Researcher: An isoleucine in a loop of this DNA primase from Nitrosopumilales is modelled against two binding loops of a nanobody. Here are the sequences, numbered sequentially rather than by an antibody scheme.

Target: MEELTPQRVADILKDATKDIKQQTTEPKKVSEVDKQLADATSKVYNDLNETLEAVGLDSNNEQLFKVPISELVDKLSTQTGIKYLILDGIITQRLLDGANQSGIEYIVGHRIANVSNSDGVILKTFTELGIT

Starting nanobody: QVQLVESGGGLVQAGGSLRLSCAASGSTSSILSTGWYRQAPGKERELVAAISSIGPSTYYADSVKGRFTISRDNAKNTVYLQMNSLKPEDTAVYYCAASTEYGLFDYWGQGTQVTVSS

Modelled complex:
């Protein structure tokens, strides 16, 4: 049992709620993070997918911006209050460096490539969250 | 390491069509996306359309949705912008740009003029 495959996040959530006593003391923070990310991501995914855009959400899951990915690093330099960054694209080290400086906690994309340092930021793919 | 050459610009009457081409050479396998910017005199550059090199995703500015179509031919390393129902407001220099890292376009062509007469 290695990865969360939350296609399945709905399936995992069903199993998790039926497994309540087993979940109370274990370090399941990764699973809880995946549920939190899947909830935030699901709100925007259908409008975001296949658009080459990125969406920033605040701590209340409200949309702060939606911009083309190619203009995202510039947007991050001026936007505050971003908790989640969700993009129709690849998470790269350049994007992650900009996100670190902006205080972003979570990034979700299609793939993660060439990232050597993600310190302080949780990276996930749509597939890992079971979103299609 | 990537070179971009635009072609297909010109003068066209309002309501007409043009197809721009952007041929890429060099380290083209590193390209993640290709886009078209335009810049009219005295205005900032505007991203008009972009296409992923690695999936089906496309972006269009609101001002061109339904009129412009971006496409790619991977065998030719060429990206096209089909511009239909052209308006005088579409008059600008059009630049092809390629991104090898998300967050910015790293490589730029020299531009091709599109002029739409009324």

Modeller: That is the target's I90. All structures here are computed, and each binding change reflects a model's rating of the interface, not a measurement. Every mutation is in the nanobody and is judged against the parent, the best design so far.

Researcher: In CDR2, S57 touches target E50 and L52 and hydrogen-bonds to D88, while T58 pairs backbones with E50. G103 in CDR3 grazes target residues 69 to 73. Do S57T, T58I and G103Y reduce affinity?

Modeller: Yes, predicted affinity falls sharply, and no reliable pose emerges. All three add bulk, so crowding is plausible.

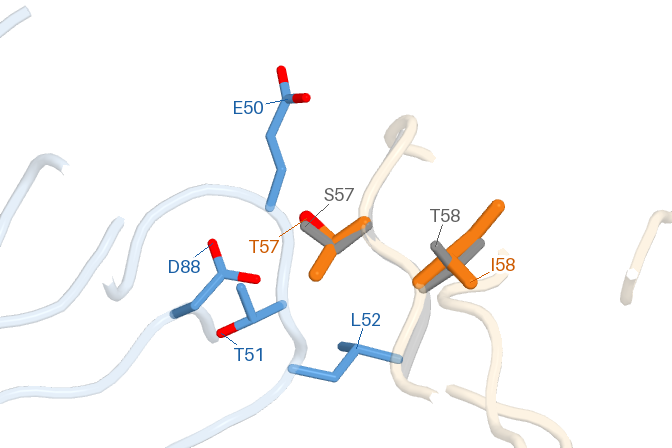
S57T and T58I overlaid on the parent's pose near target E50, L52 and D88, with old side chains gray, new ones orange and target residues blue. Throughout, dashed lines are the polar contacts of just the one model drawn; a bond that most other predictions lack is treated as absent in the text.

Researcher: I54 rests on target I90, Y59 on E53 and P68, and Y102 on I69, G89 and I90. Do I54A, Y59Q and Y102I make a better or worse binder?

Modeller: A much worse one, as modelled, with its placement uncertain. Shrinking three packing residues together may sacrifice too much nonpolar contact.

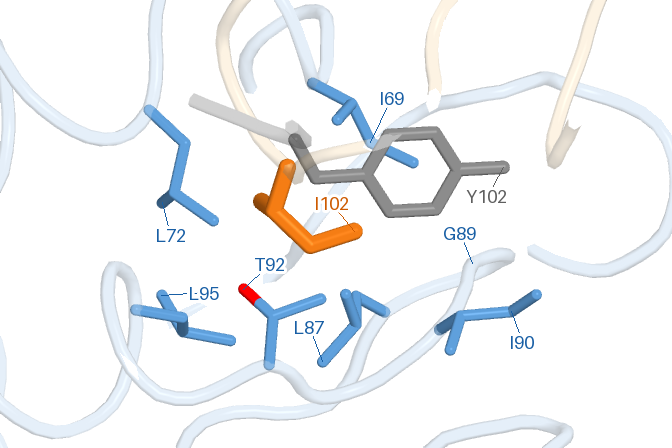
Y102I beside target I69, G89 and I90.

Researcher: The binder's S52 skims target L52, and S57 bonds to D88. Tell me plainly whether S52L with S57G helps or harms.

Modeller: It harms predicted binding badly and leaves the pose unresolved. Glycine lacks serine's hydrogen-bonding hydroxyl, and leucine may not fit.

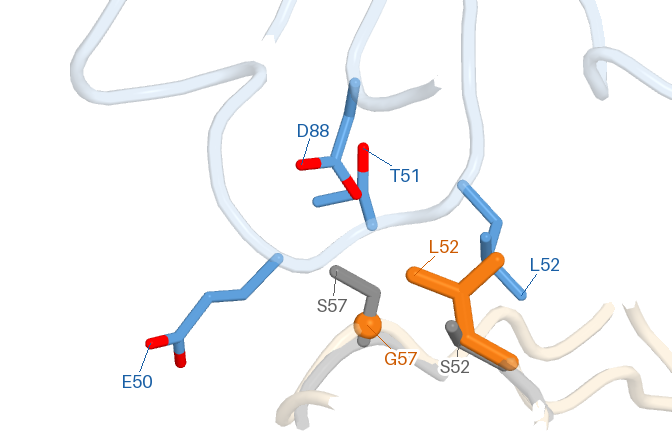
S57G and S52L overlaid on the parent's pose near target E50, L52 and D88.

Researcher: The binder's A50 brushes target L52, I54 meets I90, and F105 lies on S70. Should the combination A50Y, I54E and F105T be avoided?

Modeller: Yes, computed binding drops, and the docking is unclear. A charge beside nonpolar I90 could be costly, though nothing isolates it.

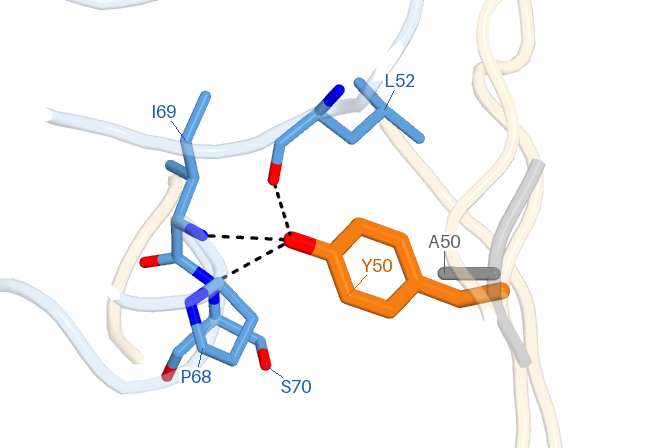
A50Y near target L52, P68 and S70.

Researcher: I54 covers target I90, and E101 lies against target R94. Would I54S with E101G bind any differently from the parent?

Modeller: Yes, far more weakly in the prediction, without a settled pose. Losing a greasy contact and an acid near arginine could both matter.

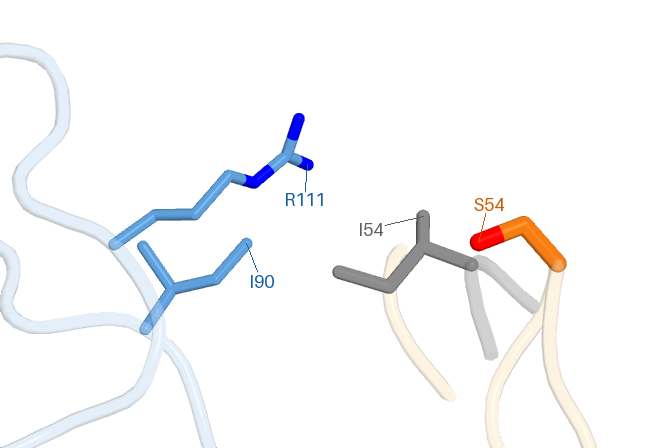
I54S overlaid on the parent's pose near target I90 and R111.

Researcher: T58 pairs with target E50, and G103 lies close to target S70. What happens with T58F and G103T?

Modeller: Binding likely plunges, and the model cannot place the binder. Glycine may allow a close approach that any side chain obstructs.

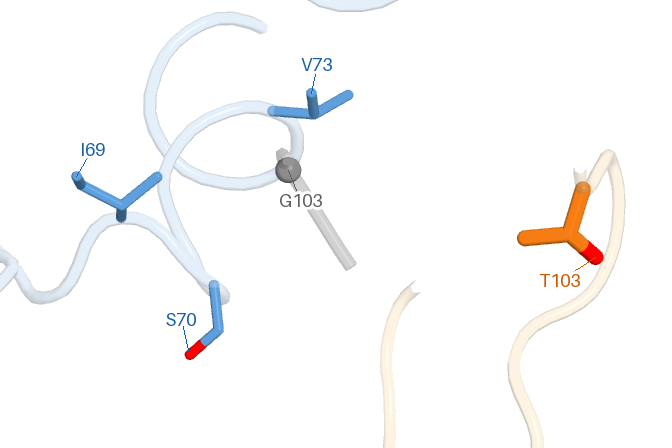
G103T overlaid on the parent's pose near target I69, S70 and V73.

Researcher: E101 and L104 both touch target R94, flanking the lightly contacting G103. Do E101S, G103V and L104F reduce affinity?

Modeller: Yes, expected affinity drops steeply, with no trustworthy pose. Losing G103 is again a suspect, so this says little about the other two mutations.

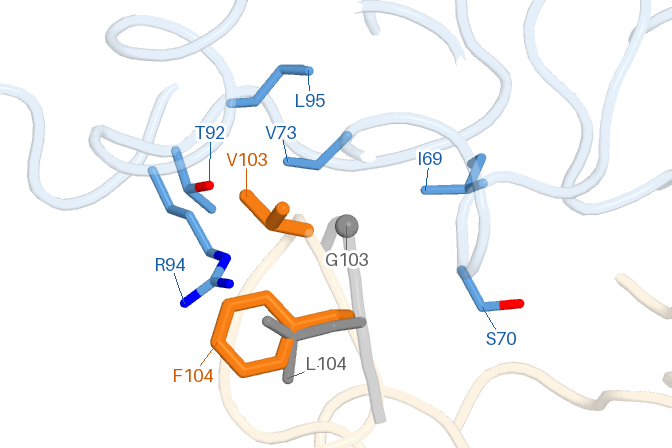
G103V and L104F overlaid on the parent's pose near target S70, V73 and R94.

Researcher: A50 hardly reaches target L52, whereas Y102 contacts I69, G89 and I90. Is the variant with A50Y and Y102M better or worse?

Modeller: Far worse by prediction, and its position is doubtful. Tyrosine may be too large at 50, but methionine's part remains unknown.

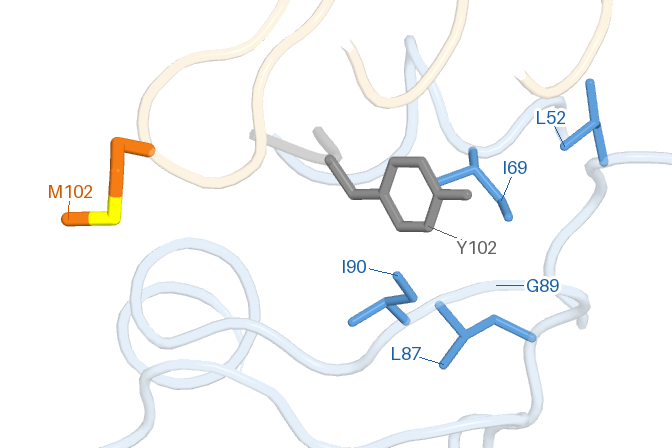
Y102M overlaid on the parent's pose near target I69, G89 and I90.

Researcher: I54 touches target I90, L104 touches R94, and S99 has no lasting contact. Do I54G, S99I and L104P help or harm?

Modeller: They do heavy harm to modelled binding, and no clear complex forms. Glycine removes the packing side chain, while proline could distort CDR3.

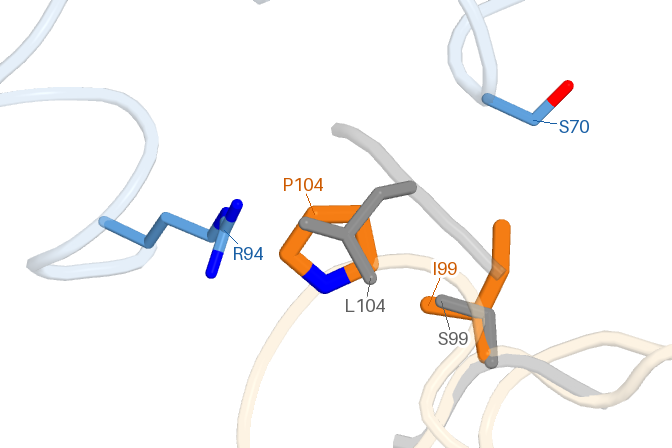
L104P and S99I overlaid on the parent's pose near target S70 and R94.

Researcher: Take I54S, E101P and L104Y, where the old residues meet target I90, R94 and R94 respectively. Should we avoid that set?

Modeller: Yes, predicted binding collapses, along with confidence in the pose. It repeats the loss of I54, and proline may also constrain the loop.

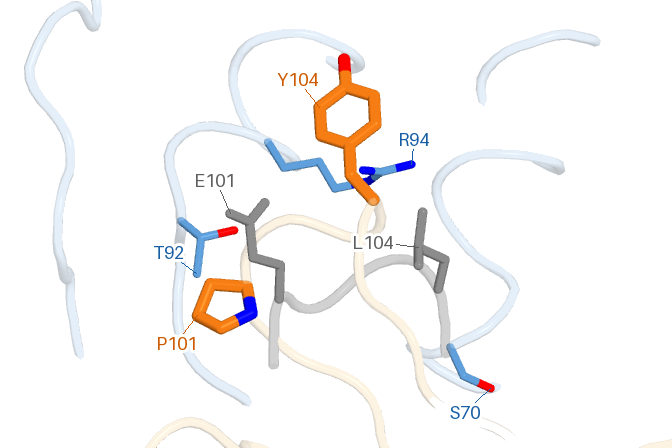
L104Y and E101P overlaid on the parent's pose near target T92 and R94.

Researcher: Y59 lies over target E53 and P68, and Y102 over I69, G89 and I90. Would Y59M with Y102V bind differently?

Modeller: Yes, much more weakly as computed, with no dependable placement. Aromatic rings stack well on proline, so methionine may suit P68 poorly, though valine could also be responsible.

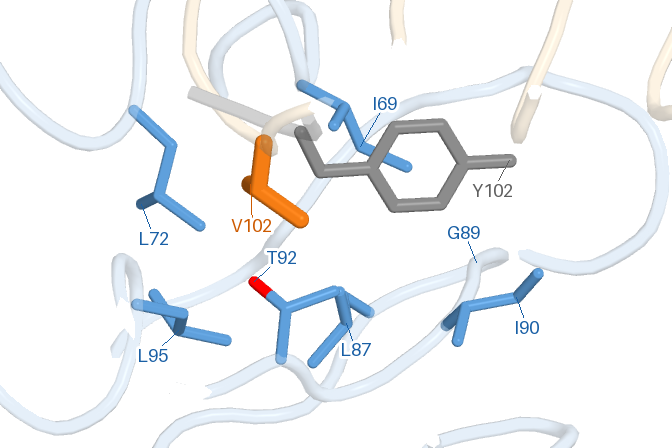
Y102V beside target I69, G89 and I90.

Researcher: E101 and L104 border target R94, while D106 makes no consistent contact. What happens with E101F, L104P and D106N?

Modeller: Binding likely goes down, and the pose is indeterminate. Removing two acids near an arginine might hurt, as might the proline.

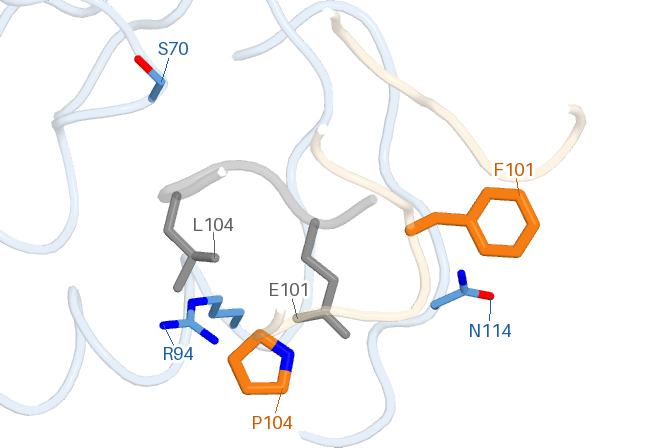
E101F and L104P overlaid on the parent's pose near target R94 and N114.

Researcher: P56 and S57 sit on target E50, S57 also bonds to D88, and E101 meets R94. Do P56G, S57L and E101A reduce affinity?

Modeller: Yes, greatly in the prediction, and the arrangement is uncertain. Glycine may loosen CDR2, and leucine cannot keep serine's hydrogen bond.

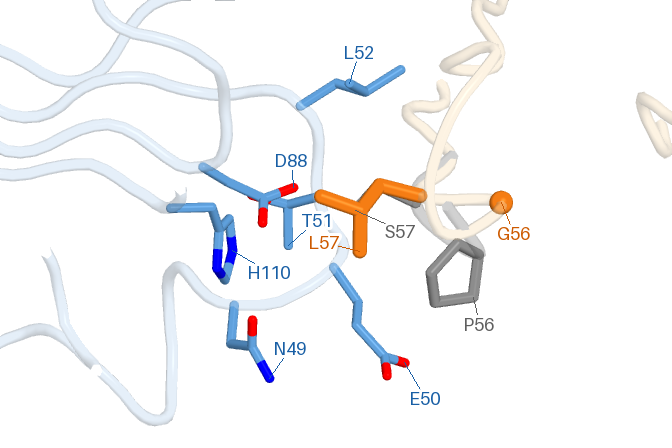
S57L and P56G overlaid on the parent's pose near target E50, L52 and D88.

Researcher: L32 in CDR1 just reaches target I90, T58 pairs with E50, and Y102 touches I69, G89 and I90. Do L32Y, T58A and Y102L give a better or worse binder?

Modeller: A better one, as predicted, and it becomes the parent. Y32 packs against I90, A58 retains the backbone bond, and L102 keeps G89 and I90 but loses I69. Fuller coverage of I90 may explain the gain, though no mutation is isolated.

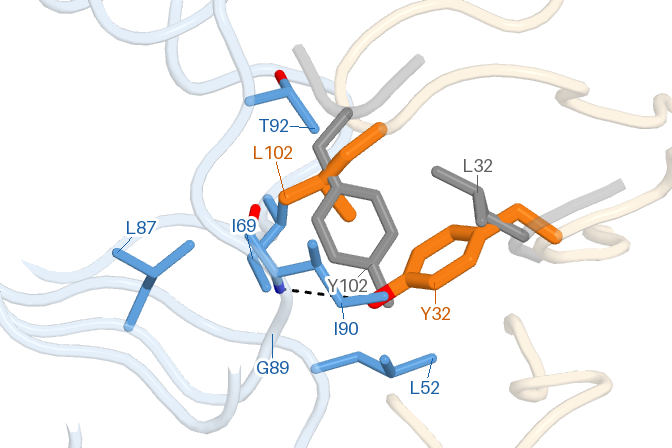
Y102L and L32Y near target I69, G89 and I90.

Researcher: A58 now pairs with target E50, and L104 touches R94. Does the reversal A58T, together with L104F, help or harm?

Modeller: It helps modelled binding, so both carry forward. The backbone bond persists, and F104 reaches target V73 and L95 as well as R94. The broader ring plausibly covers more of this helical surface, suggesting that its earlier variant suffered from the accompanying mutations.

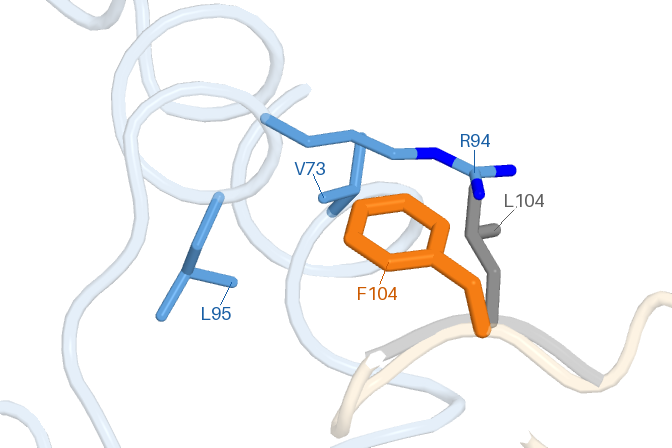
L104F near target V73, R94 and L95, with the old binder laid onto the new pose.

Researcher: S52 only skirts target L52, and S99 has no stable contact. Should S52R with S99L be avoided?

Modeller: Yes, expected binding falls a long way, with no convincing pose. The contacts don't explain it, though both sites may need small residues.

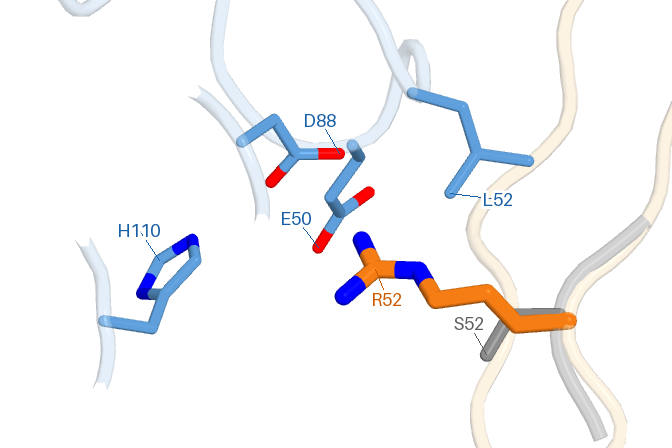
S52R overlaid on the parent's pose near target E50, L52 and D88.

Researcher: In this parent, T28 has no regular contact, L102 rests on target G89, and D106 forms a salt bridge with R94. Would T28I, L102Q and D106E bind differently?

Modeller: Yes, more strongly by prediction, making this the parent. Q102 packs against target I69, I90 and T92 and hydrogen-bonds to I90's backbone. G103 gains backbone bonds to target I69, L72 and V73. Neither I28 nor E106 holds a contact, so the salt bridge goes, and F104 loses V73 and L95. Glutamine's amide may seat the loop well enough to offset those losses, but the credit belongs to the set.

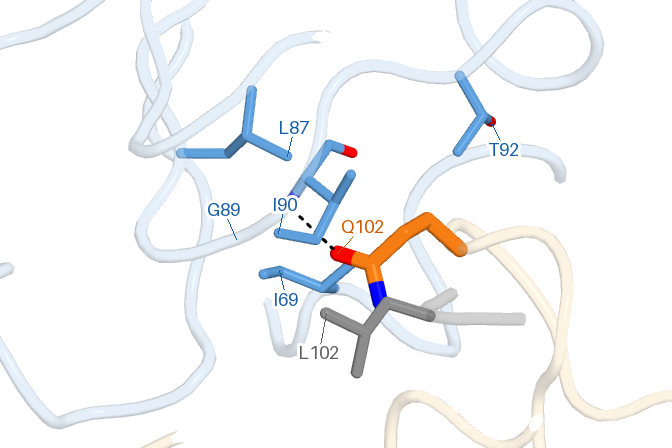
L102Q beside target I69, I90 and T92.

Researcher: I54 still touches target I90, F105 touches S70, and S99 stays clear. What happens with I54G, S99L and F105L?

Modeller: Binding likely drops steeply, leaving the pose in doubt. Every variant replacing I54 fares worse, consistent with a need to cover I90, although each includes other mutations.

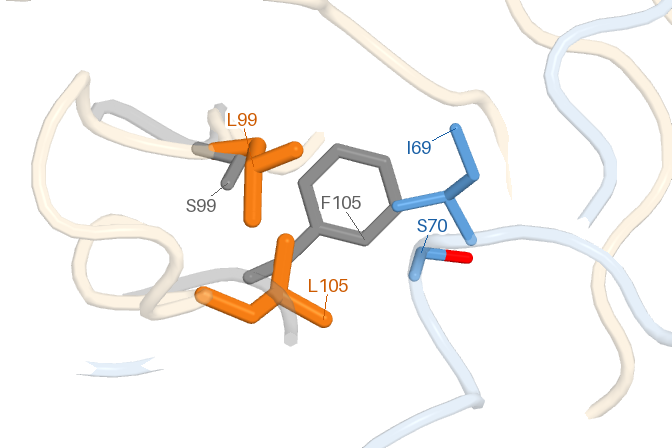
F105L and S99L overlaid on the parent's pose near target I69 and S70.

Researcher: Which design is best overall?

Modeller: The one carrying T28I, L32Y, Y102Q, L104F and D106E. Its interface is confidently modelled, and its predicted binding is far better than the start's.

Final nanobody: QVQLVESGGGLVQAGGSLRLSCAASGSISSIYSTGWYRQAPGKERELVAAISSIGPSTYYADSVKGRFTISRDNAKNTVYLQMNSLKPEDTAVYYCAASTEQGFFEYWGQGTQVTVSS

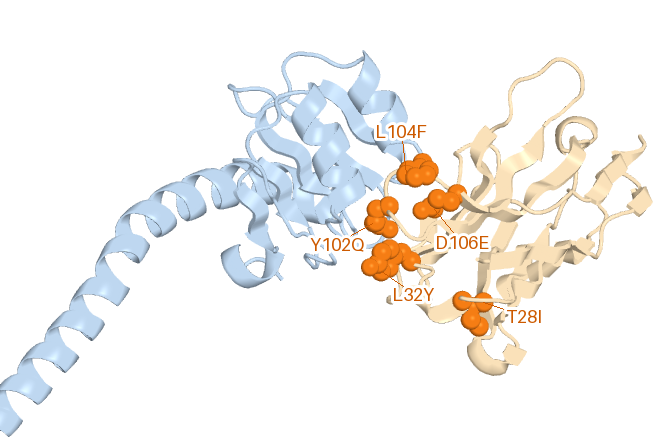
The final complex, target pale blue and binder pale orange, with side chains that differ from the start as orange spheres.

Researcher: What does this target want from a binder?

Modeller: The predictions favor surrounding target I90 with an aromatic Y32, a nonpolar I54 and a Q102 that bonds to its backbone. They favor glycine at binder position 103, whose backbone meets target I69, L72 and V73. Binder E101 and F104 lie against target R94, with E101 also making a backbone hydrogen bond to T92, while F105 and the framework's Y37 engage target S70.

On the CDR2 side, they favor P56 against target E50, a small hydroxyl at 57 for target D88, and backbone pairing at 58, where threonine or alanine serves. Binder L47 and Y59 cover target P68.

They disfavor bulk at binder positions 50, 52, 58, 99 and 103, small or charged residues at 54, replacing S57 or E101, and proline in CDR3. Because mutations always come in groups, each of these warnings is an inference.